Q: What surface of the target does the binder cover?

A: The target is a MerR-like DNA binding protein from Sulfitobacter mediterraneus. The binder, a 79-residue minibinder, lays its third and fourth helices across a target helix, the long glycine-rich loop after it, and a nearby strand bearing positive charges. Nothing here is measured: both structures and outcomes are computed predictions.

Q: These are the sequences.

Target: MLPHEQTYPSKEVAKATGVTAKFIQNCASRKLITGYESGEGKGRQREFTWENLMQIRLAASLIEIGVKTPADAFRAAVMFTHIGHDKNPGLGTPARKSAYPSHYREGDTYLFVAGDKHKVRIEPKASGEMYQLQQSLGRPKGYIALNVSKAFQSVCDNMDWKASDVLDAVYEGIDS

Starting binder: MEEVIEKIFKSKEMQDFLEATEKKPSPLYEDMKKEFVDIYKRIKDKAKKGEITEKQVRESFKSFFNNFGRFKKFVEKNQ

Folding the sequences together gives this model.
């Protein structure tokens, strides 16, 4: 059963992400978690999708490294968690399934945040693209770079999943 | 090259994209419009350098519109 084929109670989300159950509850109550329905039933346990879990993990990381507004952190994470893309040979972009990094053969996946620019980028092994990245971000005074492949790895480690096996299964039959 | 891009801007997919993002403004739709602008700029840069074919330009925009279609379904499902 793949991560996106199941739901997670708050306790499992806290285990997977390393954030407190209180943080999860606060974010859910404040309607920060995209696509989460919090009014399903009185006294019911909260159930989160894989996308919700990864959004919480990434938003927490963005807050830790300096994004001051939780709403901005959760919004920035959506470009990773709820949007994927097909392989784009013209732009040299590997395929990426929503809420997963690209397959590990493509290198690490990064989320870059500069003001109102929220970009997910694969970090190429060859680093010749800094100029193009800065143009894509609107030539900012600075930006945050979050290694979402490492965030995914940490979630897998906490869940006793082998991240490479998960990615092999997720990308099975996908030309990336 | 300019004709290929002009056809893309006149396409049904482009019209659907603009209609959806303008009819129901949201921060998430603004993010997708910024993503489109970024893809367009990157394609123009590659075309100026002779690094992209007309077929690859069509494929790149098709990829974007497919991604937007999945995103739109998400937004509509989770309002």
């Amino acid at each position: 059963m793949l991560p996106h084929e199941q739901t997670y109670p708050s306790k499992e989300v806290a285990k997977a992400t390393g954030v407190t159950a209180k943080f999860i509850q606060n974010c859910a109550s404040r309607k920060l978690i995209t696509g989460y329905e919090s009014g399903e039933g009185k006294g019911r346990q909260r159930e989160f999708t894989w996308e919700n879990l990864m959004q919480i993990r990434l938003a927490a990381s963005l807050i830790e490294i300096g994004v001051k507004t939780p709403a901005d952190a959760f919004r920035a994470a959506v470009m990773f968690t709820h949007i994927g893309h097909d392989k784009n040979p013209g732009l040299g972009t590997p395929a990426r399934k929503s809420a997963y990094p690209s397959h590990y053969r493509e290198g690490d996946t990064y989320l870059f945040v500069a003001g109102d620019k929220h970009k997910v980028r694969i970090e190429p092994k060859a680093s010749g693209e800094m100029y193009q990245l800065q143009q894509s971000l609107g030539r900012p005074k600075g930006y945050i770079a979050l290694n979402v492949s490492k965030a995914f790895q940490s979630v897998c480690d906490n869940m006793d999943w082998k991240a490479s096996d998960v990615l092999d299964a997720v990308y099975e039959g996908i030309d990336s | 090259m300019e004709e290929v891009i002009e056809k893309i801007f006149k396409s049904k997919e482009m019209q659907d994209f603009l209609e959806a993002t303008e009819k129901k403004p949201s921060p998430l739709y603004e993010d997708m419009k910024k993503e489109f602008v970024d893809i367009y700029k990157r394609i123009k840069d590659k075309a100026k350098k002779g690094e992209i074919t007309e077929k690859q330009v069509r494929e790149s925009f098709k990829s974007f519109f497919n991604n937007f279609g999945r995103f739109k379904k998400f937004v509509e499902k989770n309002q």

Each trial mutates the parent sequence, the best binder so far. What does D38Q/F74T do?

A: Binder Asp38, on helix 3, forms salt bridges with target Lys119 and Arg121 and hydrogen-bonds to Ser136. Phe74, on helix 4, lies against target Thr34, Gly35 and His82. The pair is predicted to be tolerated, with no gain, so the parent stays. Gln38 keeps only Ser136 and Thr74 only His82, though a new hydrogen bond from binder Ser63 to target Asp86 may compensate.

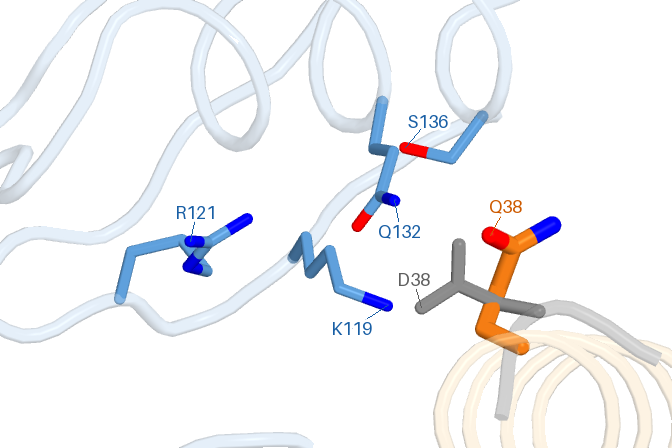
D38Q near target Lys119, Arg121 and Ser136, with the old side chain gray, the new one orange and target residues blue. Throughout, dashed lines are the polar contacts of just the one model drawn; the text goes by what most predictions agree on, which may be fewer bonds.

Q: And D38N/K46R?

A: Asp38 has those same salt bridges, and binder Lys46 rests against target Gly90 and Leu91. These mutations are expected to hurt. The variant cannot be placed reliably on the target. Since neutral Gln38 is tolerated, lost charge alone seems an incomplete explanation.

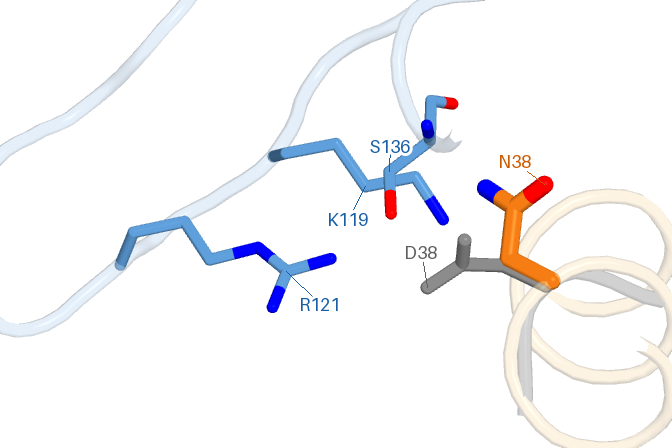
D38N, laid onto the parent's pose, with target Lys119, Arg121 and Ser136.

Q: What about E35D/D45S?

A: On helix 3, Glu35 pairs with target Lys119, while Asp45 grazes target Gln132. Computed binding stays about level, and the parent is kept. Asp35 preserves the salt bridge, and Ser45 makes no lasting contact, probably giving up little.

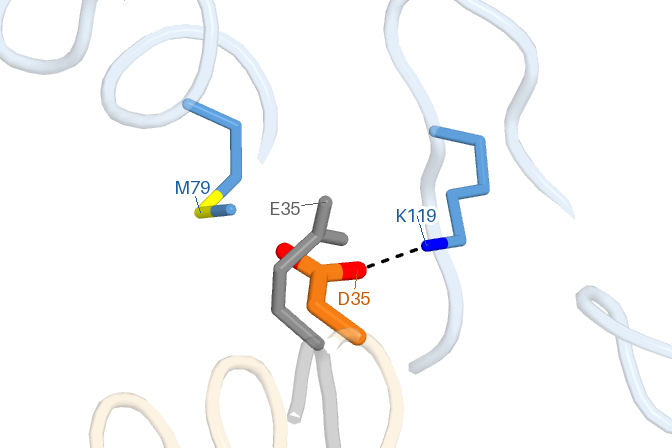
E35D with target Met79 and Lys119.

Q: How does R42Y/R70H fare?

A: Binder Arg42 leans on target Leu91, close to the like-charged Arg121, and binder Arg70 forms a salt bridge with target Asp86. The pair is predicted to be severely damaging. No dependable pose emerges, so a bulky ring at 42 and a weakened charge at 70 are only possible causes.

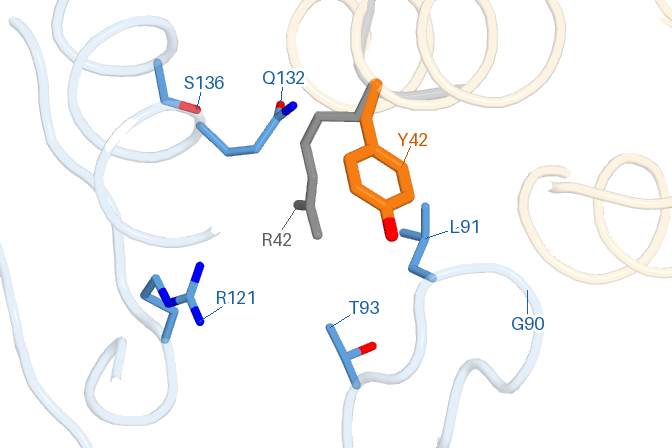
R42Y with target Gly90, Leu91 and Arg121.

Q: What happens with L28V/E35R?

A: Binder Leu28 touches target Val78, and Glu35 pairs with target Lys119. Computed binding goes down sharply. The placement is too uncertain to read, but arginine plausibly turns attraction to Lys119 into repulsion, and the shorter valine may also contribute.

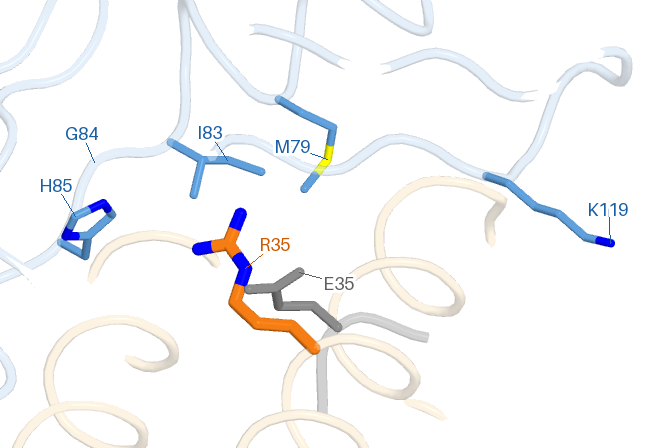
E35R with target Met79, His85 and Lys119.

Q: And P27E/D45N?

A: Pro27, early in helix 3, sits against target Arg75, and Asp45 brushes target Gln132. Affinity is expected to be essentially unchanged, so the parent stands. Glu27 gains a salt bridge with Arg75, and Asn45 has no stable partner. An exposed ion pair may earn little because water competes for both charges.

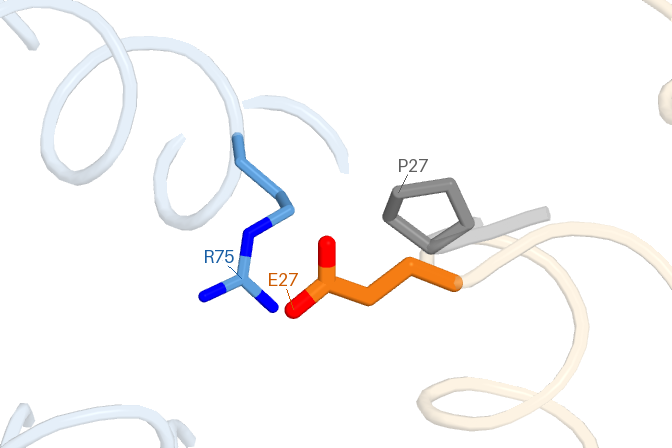
P27E with target Arg75.

Q: What does R42A/N67R do?

A: Arg42 lies on target Leu91 near Arg121, and Asn67, on helix 4, contacts target His85. This is expected to enhance affinity greatly, and it becomes the parent sequence. Ala42 only skims Gly90 and Leu91. Arg67 lies along target Ile83 and His85 and hydrogen-bonds to the backbone of Ile83 and Gly84, despite the nearby target Arg96.

The binder shifts, giving up contacts with target Arg75 and Val78 while its Lys46, Gln56 and Glu59 reach target Pro89. Less bulk and repulsion at 42 and a backbone grip at 67 may both favor the loop, but their shares cannot be separated.

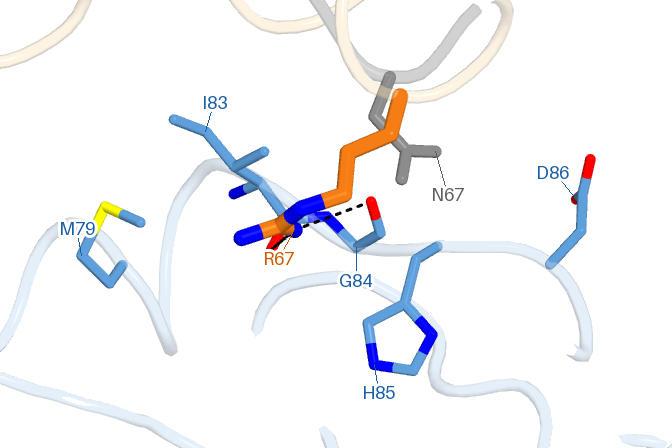
N67R with target Ile83, Gly84 and His85.

Q: From that parent, what about P27L/I43V?

A: Binder Pro27 now has no regular partner, and Ile43 just reaches target Gly90. Computed binding goes up, and both mutations are carried forward. Leu27 grazes target Asp116, and Val43 still brushes Gly90. These faint contacts do not explain the gain.

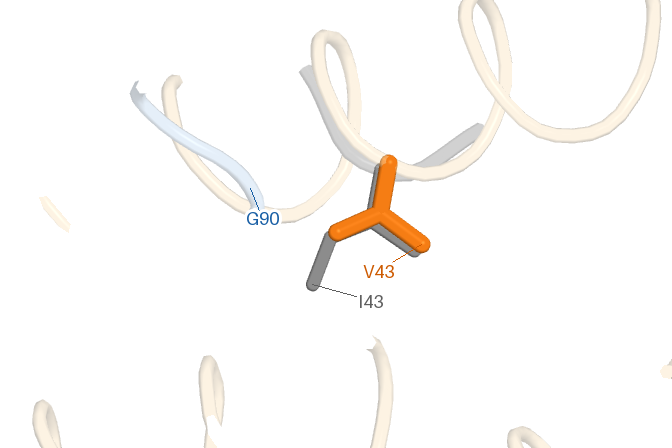
I43V with target Gly90.

Q: And K34I/A42Y?

A: Binder Lys34 touches target Ser136 near the like-charged Lys117, while Ala42 skims target Gly90 and Leu91. The pair is expected to reduce affinity. Ile34 keeps Ser136, and Tyr42 presses against Gly90, Leu91 and target Gln132. Added contact is evidently not enough, perhaps because the ring crowds the loop.

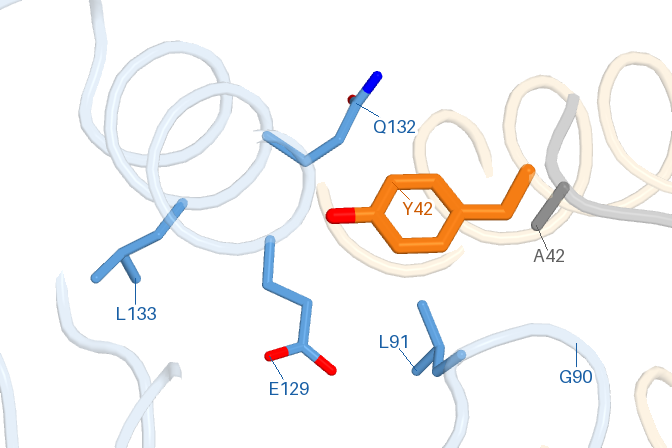
A42Y with target Gly90, Leu91 and Gln132.

Q: How does R70E/F74L compare?

A: On helix 4, Arg70 hydrogen-bonds to the backbone of target Gly84, and Phe74 covers target Thr34, Val78 and His82. The mutations are predicted to be tolerated, without displacing the parent. Glu70 loses steady contact, while Leu74 meets Thr34, His82 and Ile83. Neither original side chain appears essential here.

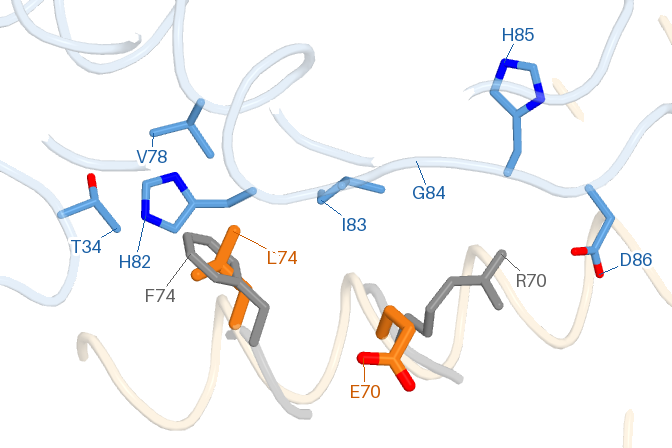
R70E/F74L with target Thr34, His82, Ile83 and Gly84.

Q: What about V43I/E59R?

A: Binder Val43 brushes target Gly90, and Glu59, on helix 4, rests on target Pro89. Computed binding goes down. Ile43 makes the same faint contact. Arg59 keeps Pro89 and gains a salt bridge with target Asp175, but also lies against target Lys87. That repulsion may be the cost, or the return to isoleucine may undo part of the earlier gain.

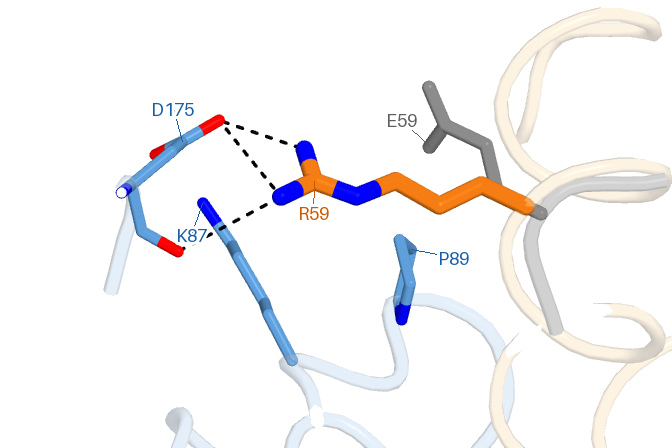
E59R with target Lys87, Pro89 and Asp175.

Q: And A42Q/F64T?

A: Ala42 skims target Gly90 and Leu91, and Phe64, on helix 4, just touches target Asn88. This is expected to hurt badly. Gln42 lies on Leu91, and Thr64 makes no consistent contact. The binder slides, regaining target Arg75 and Val78 but losing the hydrogen bonds from Lys46 to the loop backbone. A longer residue at 42 may push the loop away, or losing Phe64 may unsettle the binder's own packing.

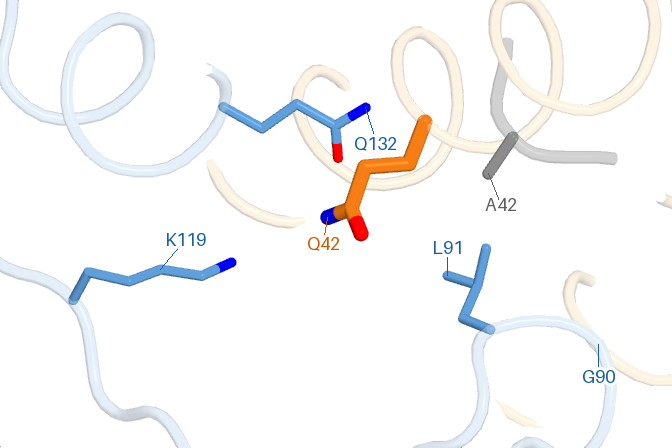
A42Q with target Gly90, Leu91, Lys119 and Gln132.

Q: What does K46H/F74Y do?

A: Binder Lys46 hydrogen-bonds to the backbone of target Pro89 and Gly90, and Phe74 covers target Thr34, Val78 and His82. The pair is predicted to be damaging. His46 holds Gly90 but not Pro89, and Tyr74 loses His82. Lysine's long, flexible reach may suit this backbone best, and His82, which the tolerated Thr74 and Leu74 both keep, may matter too.

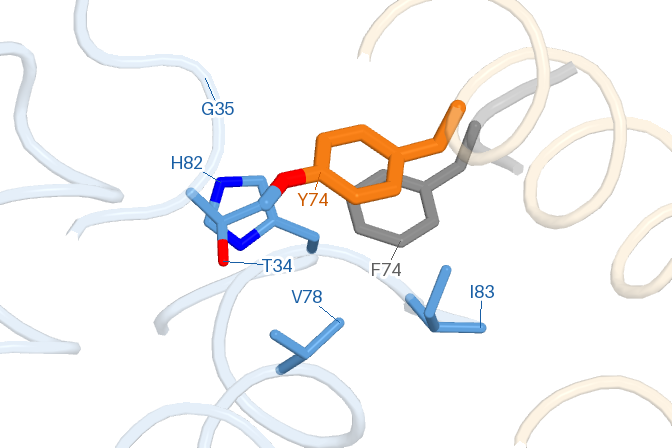
F74Y with target Thr34, Val78 and His82.

Q: How about E35Q/I52T?

A: Binder Glu35 now only grazes target Lys119, and Ile52, in the loop between helices 3 and 4, brushes target Pro89 and Gly90. A large drop in affinity is expected. Gln35 still grazes Lys119, Thr52 loses contact, and binder Arg67 gives up its bond to target Gly84. These modest changes hardly explain the drop, though losing negative charge beside a positive patch may contribute.

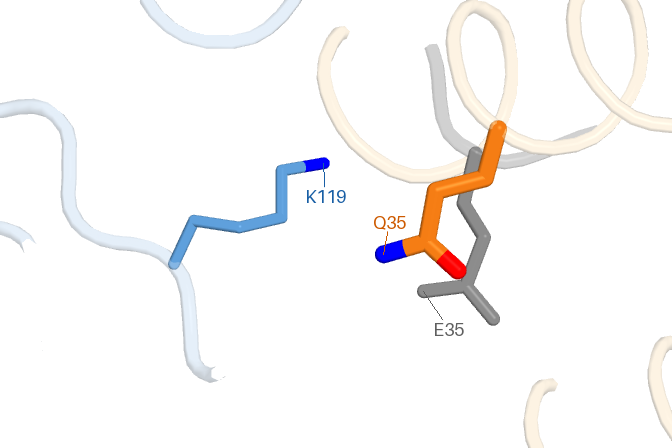
E35Q with target Lys119.

Q: And K34D/Q56K?

A: Binder Lys34 touches target Ser136 near Lys117, and Gln56, on helix 4, rests on target Pro89. The pair is predicted to be advantageous and becomes the parent sequence. Asp34 forms a salt bridge with Lys117, Lys56 keeps Pro89, and binder Asp31 gains a hydrogen bond to target His118. Turning repulsion into attraction is a likely reason, although the mutation at 34 is not isolated.

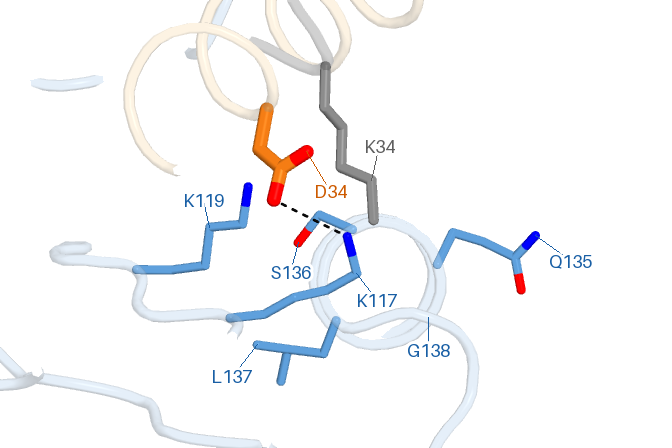
K34D with target Lys117, Lys119 and Ser136.

Q: What happens with I39V/F71A?

A: Ile39, on helix 3, contacts target Asn88 and Leu91, and Phe71, on helix 4, lies against target Ile83. This is expected to help, and both mutations are kept. Val39 retains Leu91, and Ala71 retains Ile83. Binder Leu28 now reaches Ile83, Ser63 meets Asn88, and Asn66 hydrogen-bonds to target Asp86, although Arg67 loses its bond to Gly84. Smaller side chains may let the helices settle around the loop.

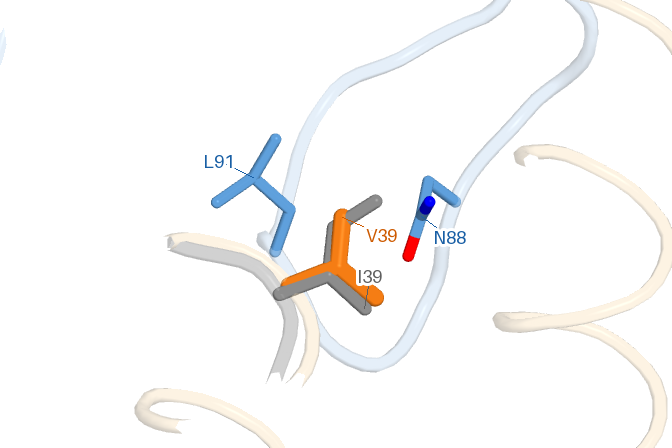
I39V with target Asn88 and Leu91.

Q: Which design is best overall?

A: That last variant, which carries P27L/K34D/I39V/R42A/I43V/Q56K/N67R/F71A. Its computed binding is far above that of the start, and its interface is predicted with confidence.

Final binder: MEEVIEKIFKSKEMQDFLEATEKKPSLLYEDMKDEFVDVYKAVKDKAKKGEITEKKVRESFKSFFNRFGRAKKFVEKNQ

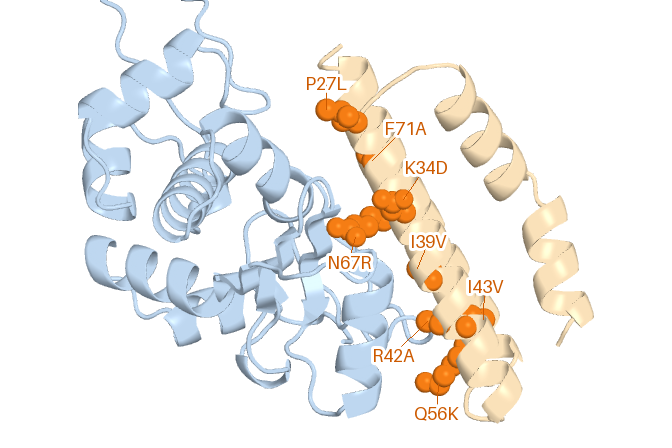
The final complex, with the target pale blue, the binder pale orange and side chains that differ from the start as orange spheres.

Q: So what does this target want from a binder?

A: The predictions favor a close fit to the target loop from Ile83 to Leu91. Binder Arg67 and Lys46 supply long hydrogen-bond donors to its backbone, supported by Ser60, Ser63, Asn66 and Arg70. Small nonpolar residues are favored at 39, 42, 43 and 71, while Leu28 and Met32 cover target Met79.

Facing target Arg75, Lys117, Lys119 and Arg121, the predictions favor acidic residues at binder positions 31, 34, 35 and 38, though glutamine is tolerated at 38. Positions 27, 45, 70 and 74 allow some variation.

They disfavor larger residues at 42, positive charge at 35 or 59, and replacing Lys46, Ile52 or Phe64. Because every mutation comes with a partner, each of these preferences is an inference.